Designing a minibinder against an Acetobacteraceae nucleotidyltransferase family protein

This site poses a mixed chemical problem. Arginines, charged and well hydrated, surround nonpolar strand residues and loops rich in glycine and alanine. A binder has to cover the nonpolar surface while accommodating the charges around it. The target is a nucleotidyltransferase family protein from Acetobacteraceae, and the binder has 64 residues. All structures and outcomes here come from computation, not experiment.

Target sequence: MIPAPAPITALILAAGQSSRSAPHHKLLVADATGTPMIVRTLQAVCIGAVDHVVIVLGHRAAELQAAIDAHAPYARPVNITVAADHATGLSASLRAGLQAIADRPAAGVLVCLGDMPNLRPDLIDRLITRHRRDTPPVTIPVHAGRQGHPVLWDRTMIPELRTLNGDRGGGALIRTLGARAAIVPGDETIHEDFDTPARLERFAVTMSSPGPSPGPPPGPPPEPHPRAVDRPRPGVGEGQARPGWPPT

Starting binder: MSEDELTEEEWREMVSKSSTKQLREFLEDAETYGLPEDQKKSPLYRMIEEELKRRRRRRFRRRR

Co-folded model of the target and the binder:
Amino acid sequence: MIPAPAPITALILAAGQSSRSAPHHKLLVADATGTPMIVRTLQAVCIGAVDHVVIVLGHRAAELQAAIDAHAPYARPVNITVAADHATGLSASLRAGLQAIADRPAAGVLVCLGDMPNLRPDLIDRLITRHRRDTPPVTIPVHAGRQGHPVLWDRTMIPELRTLNGDRGGGALIRTLGARAAIVPGDETIHEDFDTPARLERFAVTMSSPGPSPGPPPGPPPEPHPRAVDRPRPGVGEGQARPGWPPT
Amino acid sequence: MSEDELTEEEWREMVSKSSTKQLREFLEDAETYGLPEDQKKSPLYRMIEEELKRRRRRRFRRRR
């Protein structure tokens, strides 16, 4: 008959060694509010319209798991798996994540990086909406002529994702798919990573609304107070005192 | 980074082979995501606009 809405599982790849930020693990670096980077990323993903989240840990997994647990609960079910061979690159982390969900029904897999604390949940929703509408083999965000993350793979691509090796991730597969890939507009947050000390320093001083981030932090939607509560009286002569709340 | 990212020429080829529906959907999504003015400055946005204009001119000539 007609099944329930097709589930989307997010995989957050967080197994890397953070060697450029040694002795710190970048995903444990906290912002100015005390929230670790991996937790910020997880919170943003959980606000998106995914059904379940799996985080793939590796290097210093126990510390990362403790940080994640200390900030529970999350808006979605979250499971943690540890990649035994995480030192062999991003593809090993992806394979470990795919194995951890092998017995779960999923219509698609949203592949996310663990160091994207400014990831926008509404981008995730747009990727999922496009996938549900057209079921392309892959749906990718694009900004400034460059693709980024997260990337939503249809379930039919999982066997090919399992064959990736080294650090040559899904980009080569996307090139092969060509026009069969669906594209969705993103913003600069789809390219942000925190691979350098300077970027980590900028993260560490971030409050709730960093300068480069275009949207609000994960949390209340931009319109929890629709103008209607404040503007139902426009006909009673309030004039044109418009509040300055453009969505920018 | 280099070999896994599409070049500008590869994007043009991808756009030329994408369906009109996909191209229109991209532009419509860009009008409502983030800062629409920044999206419209994107080279990819302009490529898509140009391709849709070419397809409209081609349809007009065929009907005339």

Each design is compared with the parent, the best binder so far. Substitutions are always in the binder.

1. Do Leu6Phe and Asp29Glu do anything to binding? Result: Yes, they are predicted to strengthen it. In the binder's opening loop, Leu6 packs only against target Arg175, whereas the larger Phe6 also reaches Gln147, Ile174 and Gly178. In helix 2, Asp29 forms a salt bridge with target Arg130, and the longer Glu29 pairs with Arg126 as well, still resting on Pro185. Either gain could help, and the pose also shifts, so the credit cannot be divided. This design becomes the parent.

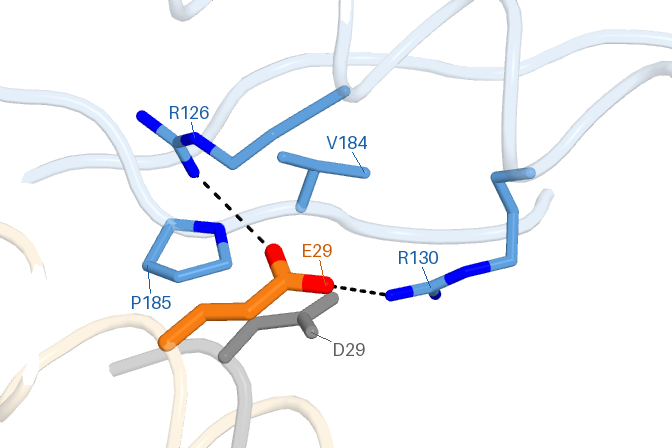
Asp29Glu is shown with the old side chain in gray, the new one in orange, and target Arg126, Arg130, Val184 and Pro185 in blue. Dashes in these pictures mark polar contacts in a single prediction; the text goes by what most predictions agree on, which may be fewer bonds.

2. Is the binder worse than the parent after Asp4Ala? Result: No, it is predicted to bind about the same. This loop position gives up a salt bridge to target Arg168 and a hydrogen bond to the Ala172 backbone. Alanine keeps the main-chain bond to Gln147 and the contact with Gly171, and adds packing on Arg175. The carboxylate seems dispensable, perhaps because water competes for its partners. The parent stays.

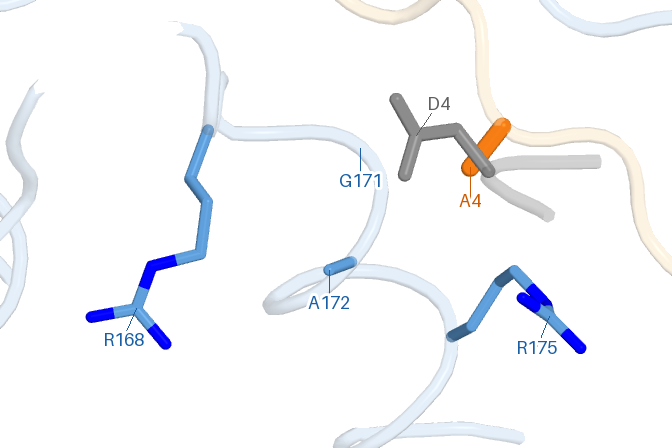
Asp4Ala is shown with target Arg168, Gly171, Ala172 and Arg175.

3. Is binding tighter or looser after Ser16Pro? Result: Tighter, the model predicts. Neither residue, in helix 1, has a steady contact with the target. Elsewhere, binder Trp11 trades target Gly145 for Ile183, Met14 gains Gly178, and Lys17 loses Ala179. These exchanges do not clearly explain the gain, though proline restricts the backbone and may help position the helix. Pro16 is carried forward.

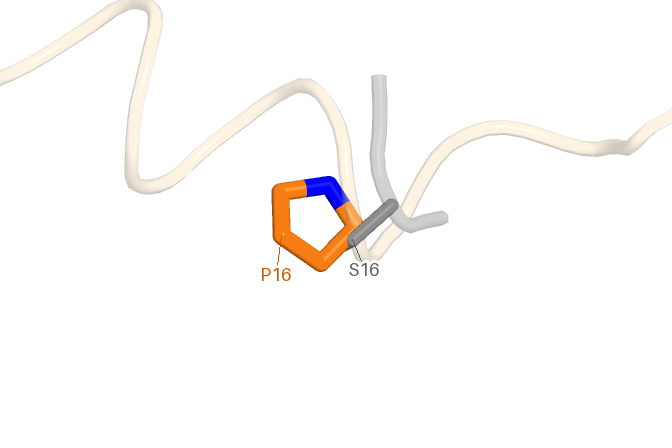
Ser16Pro is shown with no target residue near enough to draw.

4. How would you summarise the effect of Glu5Gln, Met14Phe and Lys21Arg? Result: Enhanced predicted binding. Loop residue 5 exchanges its salt bridge with target Arg146 for packing there and a hydrogen bond to the Gln147 backbone. In helix 1, Met14 covers target Gly178 and Ala179, and Phe14 extends this to Ala181 and Ile183, a flat ring plausibly suiting such a nonpolar surface. In helix 2, Arg21 remains near the like charge of target Arg133, but now packs against it and pairs with Asp134. All three substitutions enter the parent, with their separate contributions unknown.

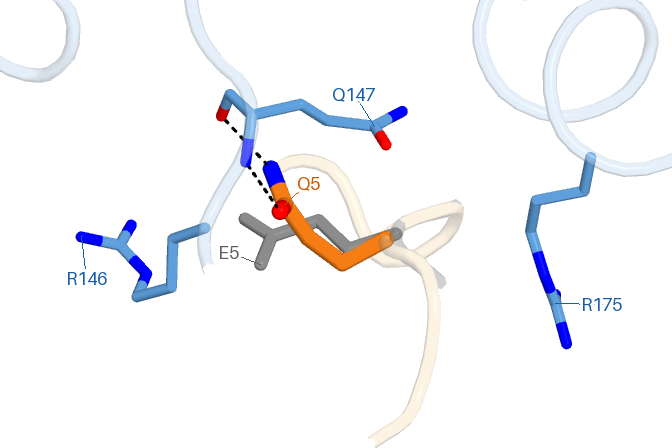
Glu5Gln is shown with target Arg146, Gln147 and Arg175.

5. What impact do Phe6Ser, Glu29Thr and Tyr33Phe have on binding strength? Result: Predicted strength decreases sharply. The model cannot place this binder reliably, so its new contacts are unknown. Serine lacks the ring that lies against target Ile174 and Arg175, and threonine lacks the charge that pairs with Arg126 and Arg130. Position 33, which packs on target Arg126 from helix 2, loses its hydroxyl. Any of these could contribute, and the parent is kept.

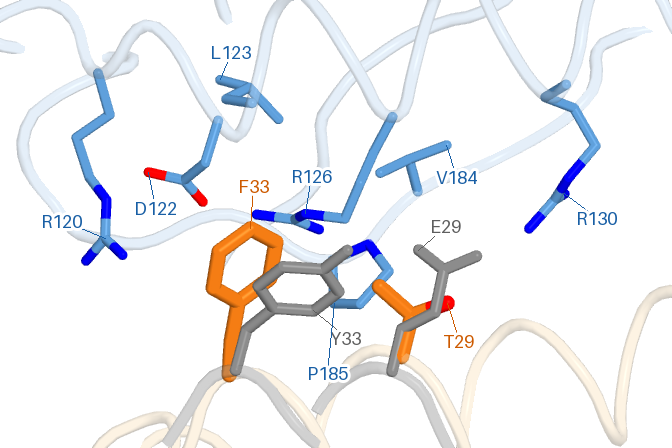
Glu29Thr and Tyr33Phe are laid onto the parent's pose, with target Arg120, Asp122, Arg126, Arg130 and Pro185 among the residues drawn.

6. Do Met1Ala and Ser42Ala give a stronger binder, a weaker binder or no change? Result: Essentially no predicted change. The first residue has no lasting target contact in either form. Loop residue 42 packs on target Ala144 as serine or alanine, so its hydroxyl appears unnecessary. Neither substitution is kept.

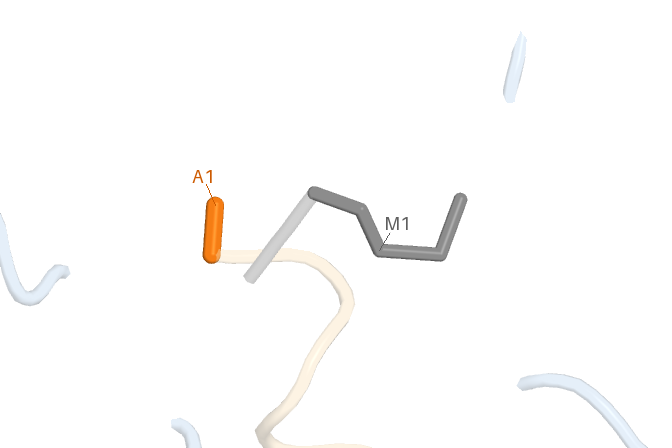
Met1Ala is shown with the old binder laid onto the new pose and no target residue within drawing range.

7. Do Glu10Phe and Phe26Met affect binding at all? Result: Yes, they weaken it greatly in the prediction. In helix 1, Phe10 packs on target Arg175 and Gly178 but cannot reproduce the salt bridge from Glu10 to Arg175. In helix 2, Phe26 spans target Val142, Ile183, Val184 and Pro185, while flexible Met26 touches only Ile183. The lost charge pair, the uncovered strand surface or both may be responsible. The parent stands.

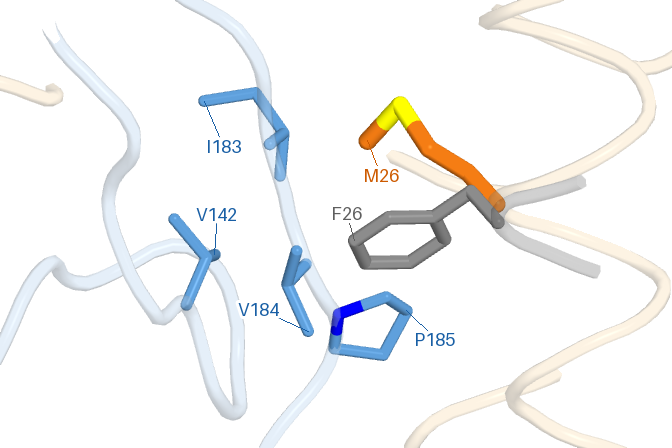
Phe26Met is shown with target Val142, Ile183, Val184 and Pro185.

8. Do Gln5Glu and Gln39Glu make a worse binder than the parent? Result: No, modelled binding is about the same. Glu5 recovers the salt bridge with target Arg146 and loses the bond to the Gln147 backbone. In helix 3, Gln39 hydrogen-bonds to the backbone of target Val142, Ala144 and Gly186. Glu39, lacking the amide donor, keeps only the bond to Ala144, and still packs on His143. Both positions seem tolerant, although opposing effects could cancel. The glutamines stay.

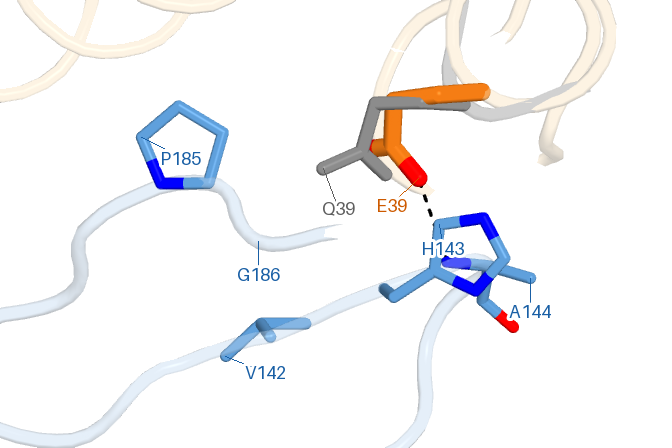
Gln39Glu is shown with target Val142, His143, Ala144, Pro185 and Gly186.

9. Tighter or looser after Trp11Phe, Phe14Ala and Asp38Thr? Result: Much looser, as computed. In helix 1, Phe11 still covers target Val142 and Gly145, but loses Ile183 and the hydrogen bond that the tryptophan's indole can donate to the Gly145 backbone. Ala14 only grazes target Ala179, vacating the patch under Phe14. In helix 3, Thr38 loses the aspartate's hydrogen bond to target His143. Shrinking the two aromatics is a plausible cause, but is not isolated here. The parent is unchanged.

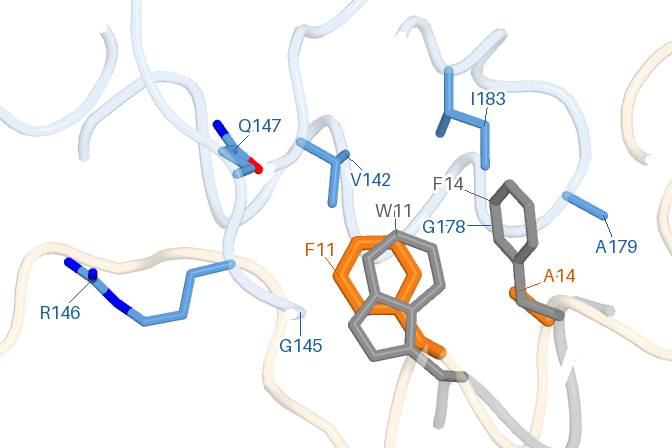
Trp11Phe and Phe14Ala are shown with target Val142, Gly145, Arg146, Gln147, Gly178, Ala179 and Ile183.

10. What is the consequence of Asp38Glu for binding? Result: Predicted binding is practically unaltered. The longer acid gives up the hydrogen bond to target His143 and merely brushes His143 and Ala144. That bond therefore seems to matter little, which points further toward the aromatics in design 9. Asp38 is retained.

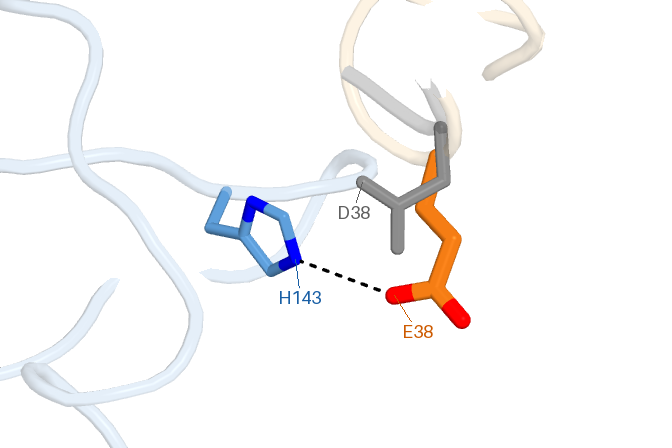
Asp38Glu is shown with target His143.

11. How does Glu3Asp affect binding strength? Result: Computed strength is about the same. Glu3, in the opening loop, has no persistent target contact in the parent, and Asp3 makes only glancing contact with target Arg175. With the charge preserved and so little engagement, side-chain length probably counts for little. The parent remains.

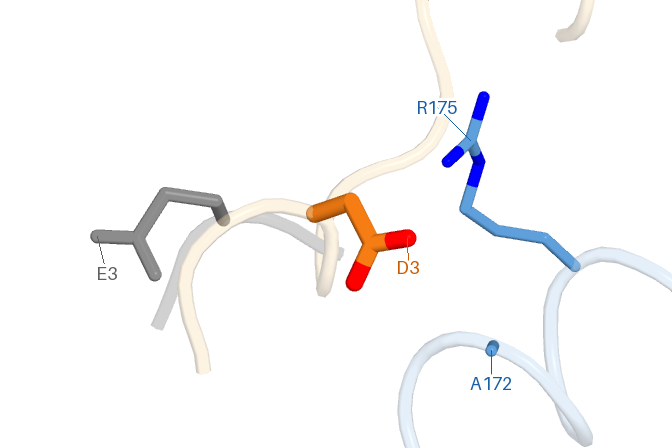
Glu3Asp is shown with target Ala172 and Arg175.

12. Where do Glu10Asp and Ser18Pro belong: stronger, weaker or no change? Result: No appreciable change is predicted. Asp10 preserves the salt bridge with target Arg175, suggesting that either acid can serve. In the loop after helix 1, Pro18 drops the serine's faint contact with target Ala179. Binder Gln22 also loses its contacts with target Ala182 and Ile183, at no evident net cost. Neither substitution is adopted.

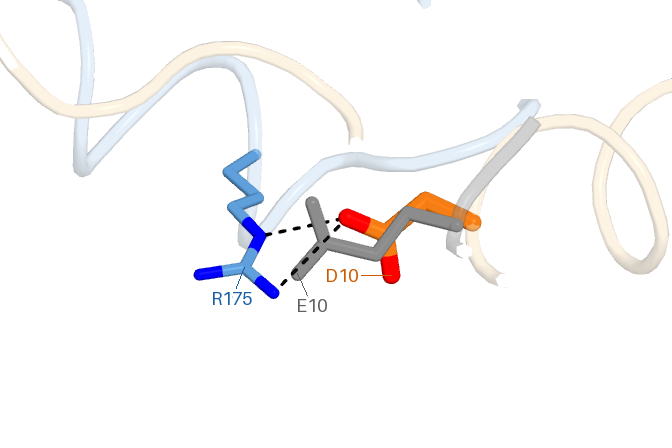
Glu10Asp is shown with target Arg175.

13. Do Gln5Pro and Leu35Gln change binding? Result: Not really, the prediction is neutral. Pro5 loses contact with target Gln147 but keeps the packing on Arg146 and the main-chain hydrogen bond to Arg175, a bond that glutamate and glutamine also make. Loop residue 35 moves from target Pro185 and Gly186 to His143 and Glu188, where its new amide can bond to the Glu188 backbone. Gains and losses may balance. The parent is kept.

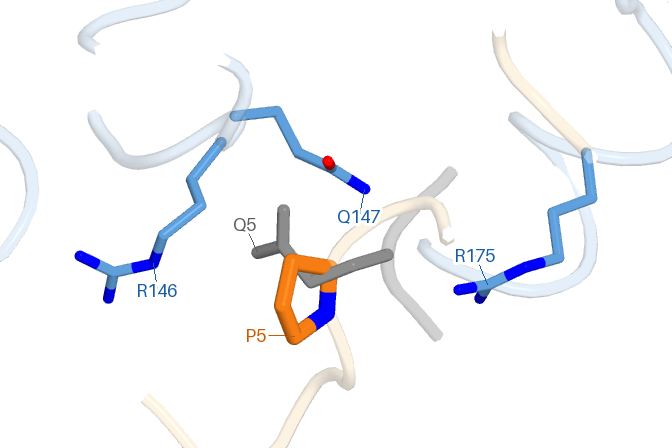
Gln5Pro is shown with target Arg146, Gln147 and Arg175.

14. Is the binder worse after Phe6Leu and Gln22Phe? Result: Yes, it is predicted to bind far worse. Leu6 again touches only target Arg175, leaving Gln147, Ile174 and Gly178. In helix 2, Phe22 keeps target Ala182 but loses the packing and backbone hydrogen bond at Ile183, and sits against charged Asp134, an unpromising neighbour for a nonpolar ring. Designs 1 and 5 are consistent with a need for Phe6, though none of these changes it alone. The parent stays.

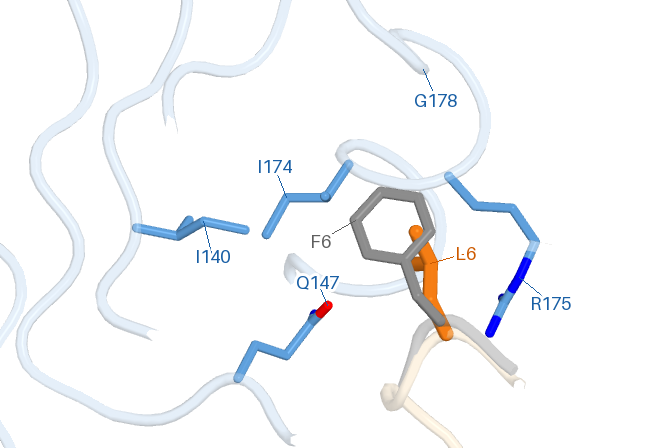
Phe6Leu is shown with target Ile140, Gln147, Ile174, Arg175 and Gly178.

15. Do Met1Ile, Phe14Lys and Glu29Leu leave binding tighter or looser? Result: Far looser, by prediction. Ile1 just skims target Leu113 and Asp195, whereas Met1 has no steady contact. Lys14 packs on target Gly178 and Ala179 and hydrogen-bonds to the backbone of Gly178 and Ala181, but loses Ile183 and brings charge onto a nonpolar patch. Leu29 packs on target Arg126 and Pro185 but cannot form the salt bridges to Arg126 and Arg130. Positions 14 and 29 are the likelier causes, and nothing is carried forward.

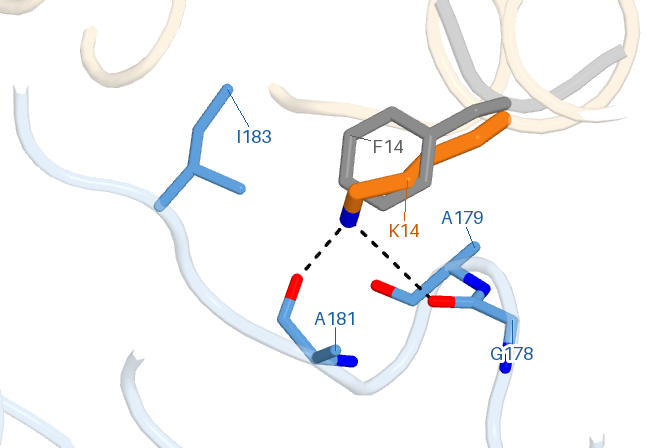
Phe14Lys is shown with target Gly178, Ala179, Ala181 and Ile183.

The best binder overall is design 4, which carries Glu5Gln, Leu6Phe, Met14Phe, Ser16Pro, Lys21Arg and Asp29Glu. It is predicted to bind far better than the starting binder, with a confidently modelled interface.

Final binder: MSEDQFTEEEWREFVPKSSTRQLREFLEEAETYGLPEDQKKSPLYRMIEEELKRRRRRRFRRRR

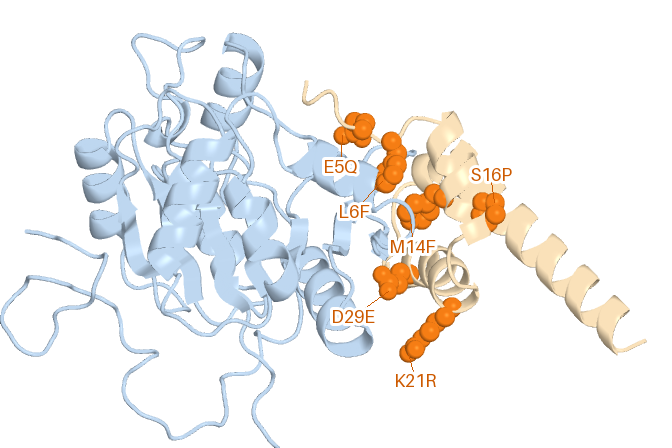
The final complex is shown with the target in pale blue, the binder in pale orange, and side chains that differ from the start as orange spheres.

The predictions favor large aromatic side chains over this target's nonpolar patches: binder Phe6 against target Ile174 and Arg175, Trp11 on Val142, Gly145 and Ile183, Phe14 across Gly178, Ala179, Ala181 and Ile183, and Phe26 on Val142 and Ile183 to Pro185. They also favor acids facing the arginines, with binder Glu29 reaching target Arg126 and Arg130, and either glutamate or aspartate at position 10 for Arg175. These preferences are inferred from grouped substitutions. Only Pro16 shows a predicted benefit by itself, despite having no steady target contact.

Binder positions 1, 3, 4, 5, 18, 35, 38, 39 and 42 each tolerate at least one replacement. What the predictions advise against is shrinking the aromatics, putting charge at position 14, removing the acids at 10 and 29, and placing a nonpolar ring at 22 beside target Asp134.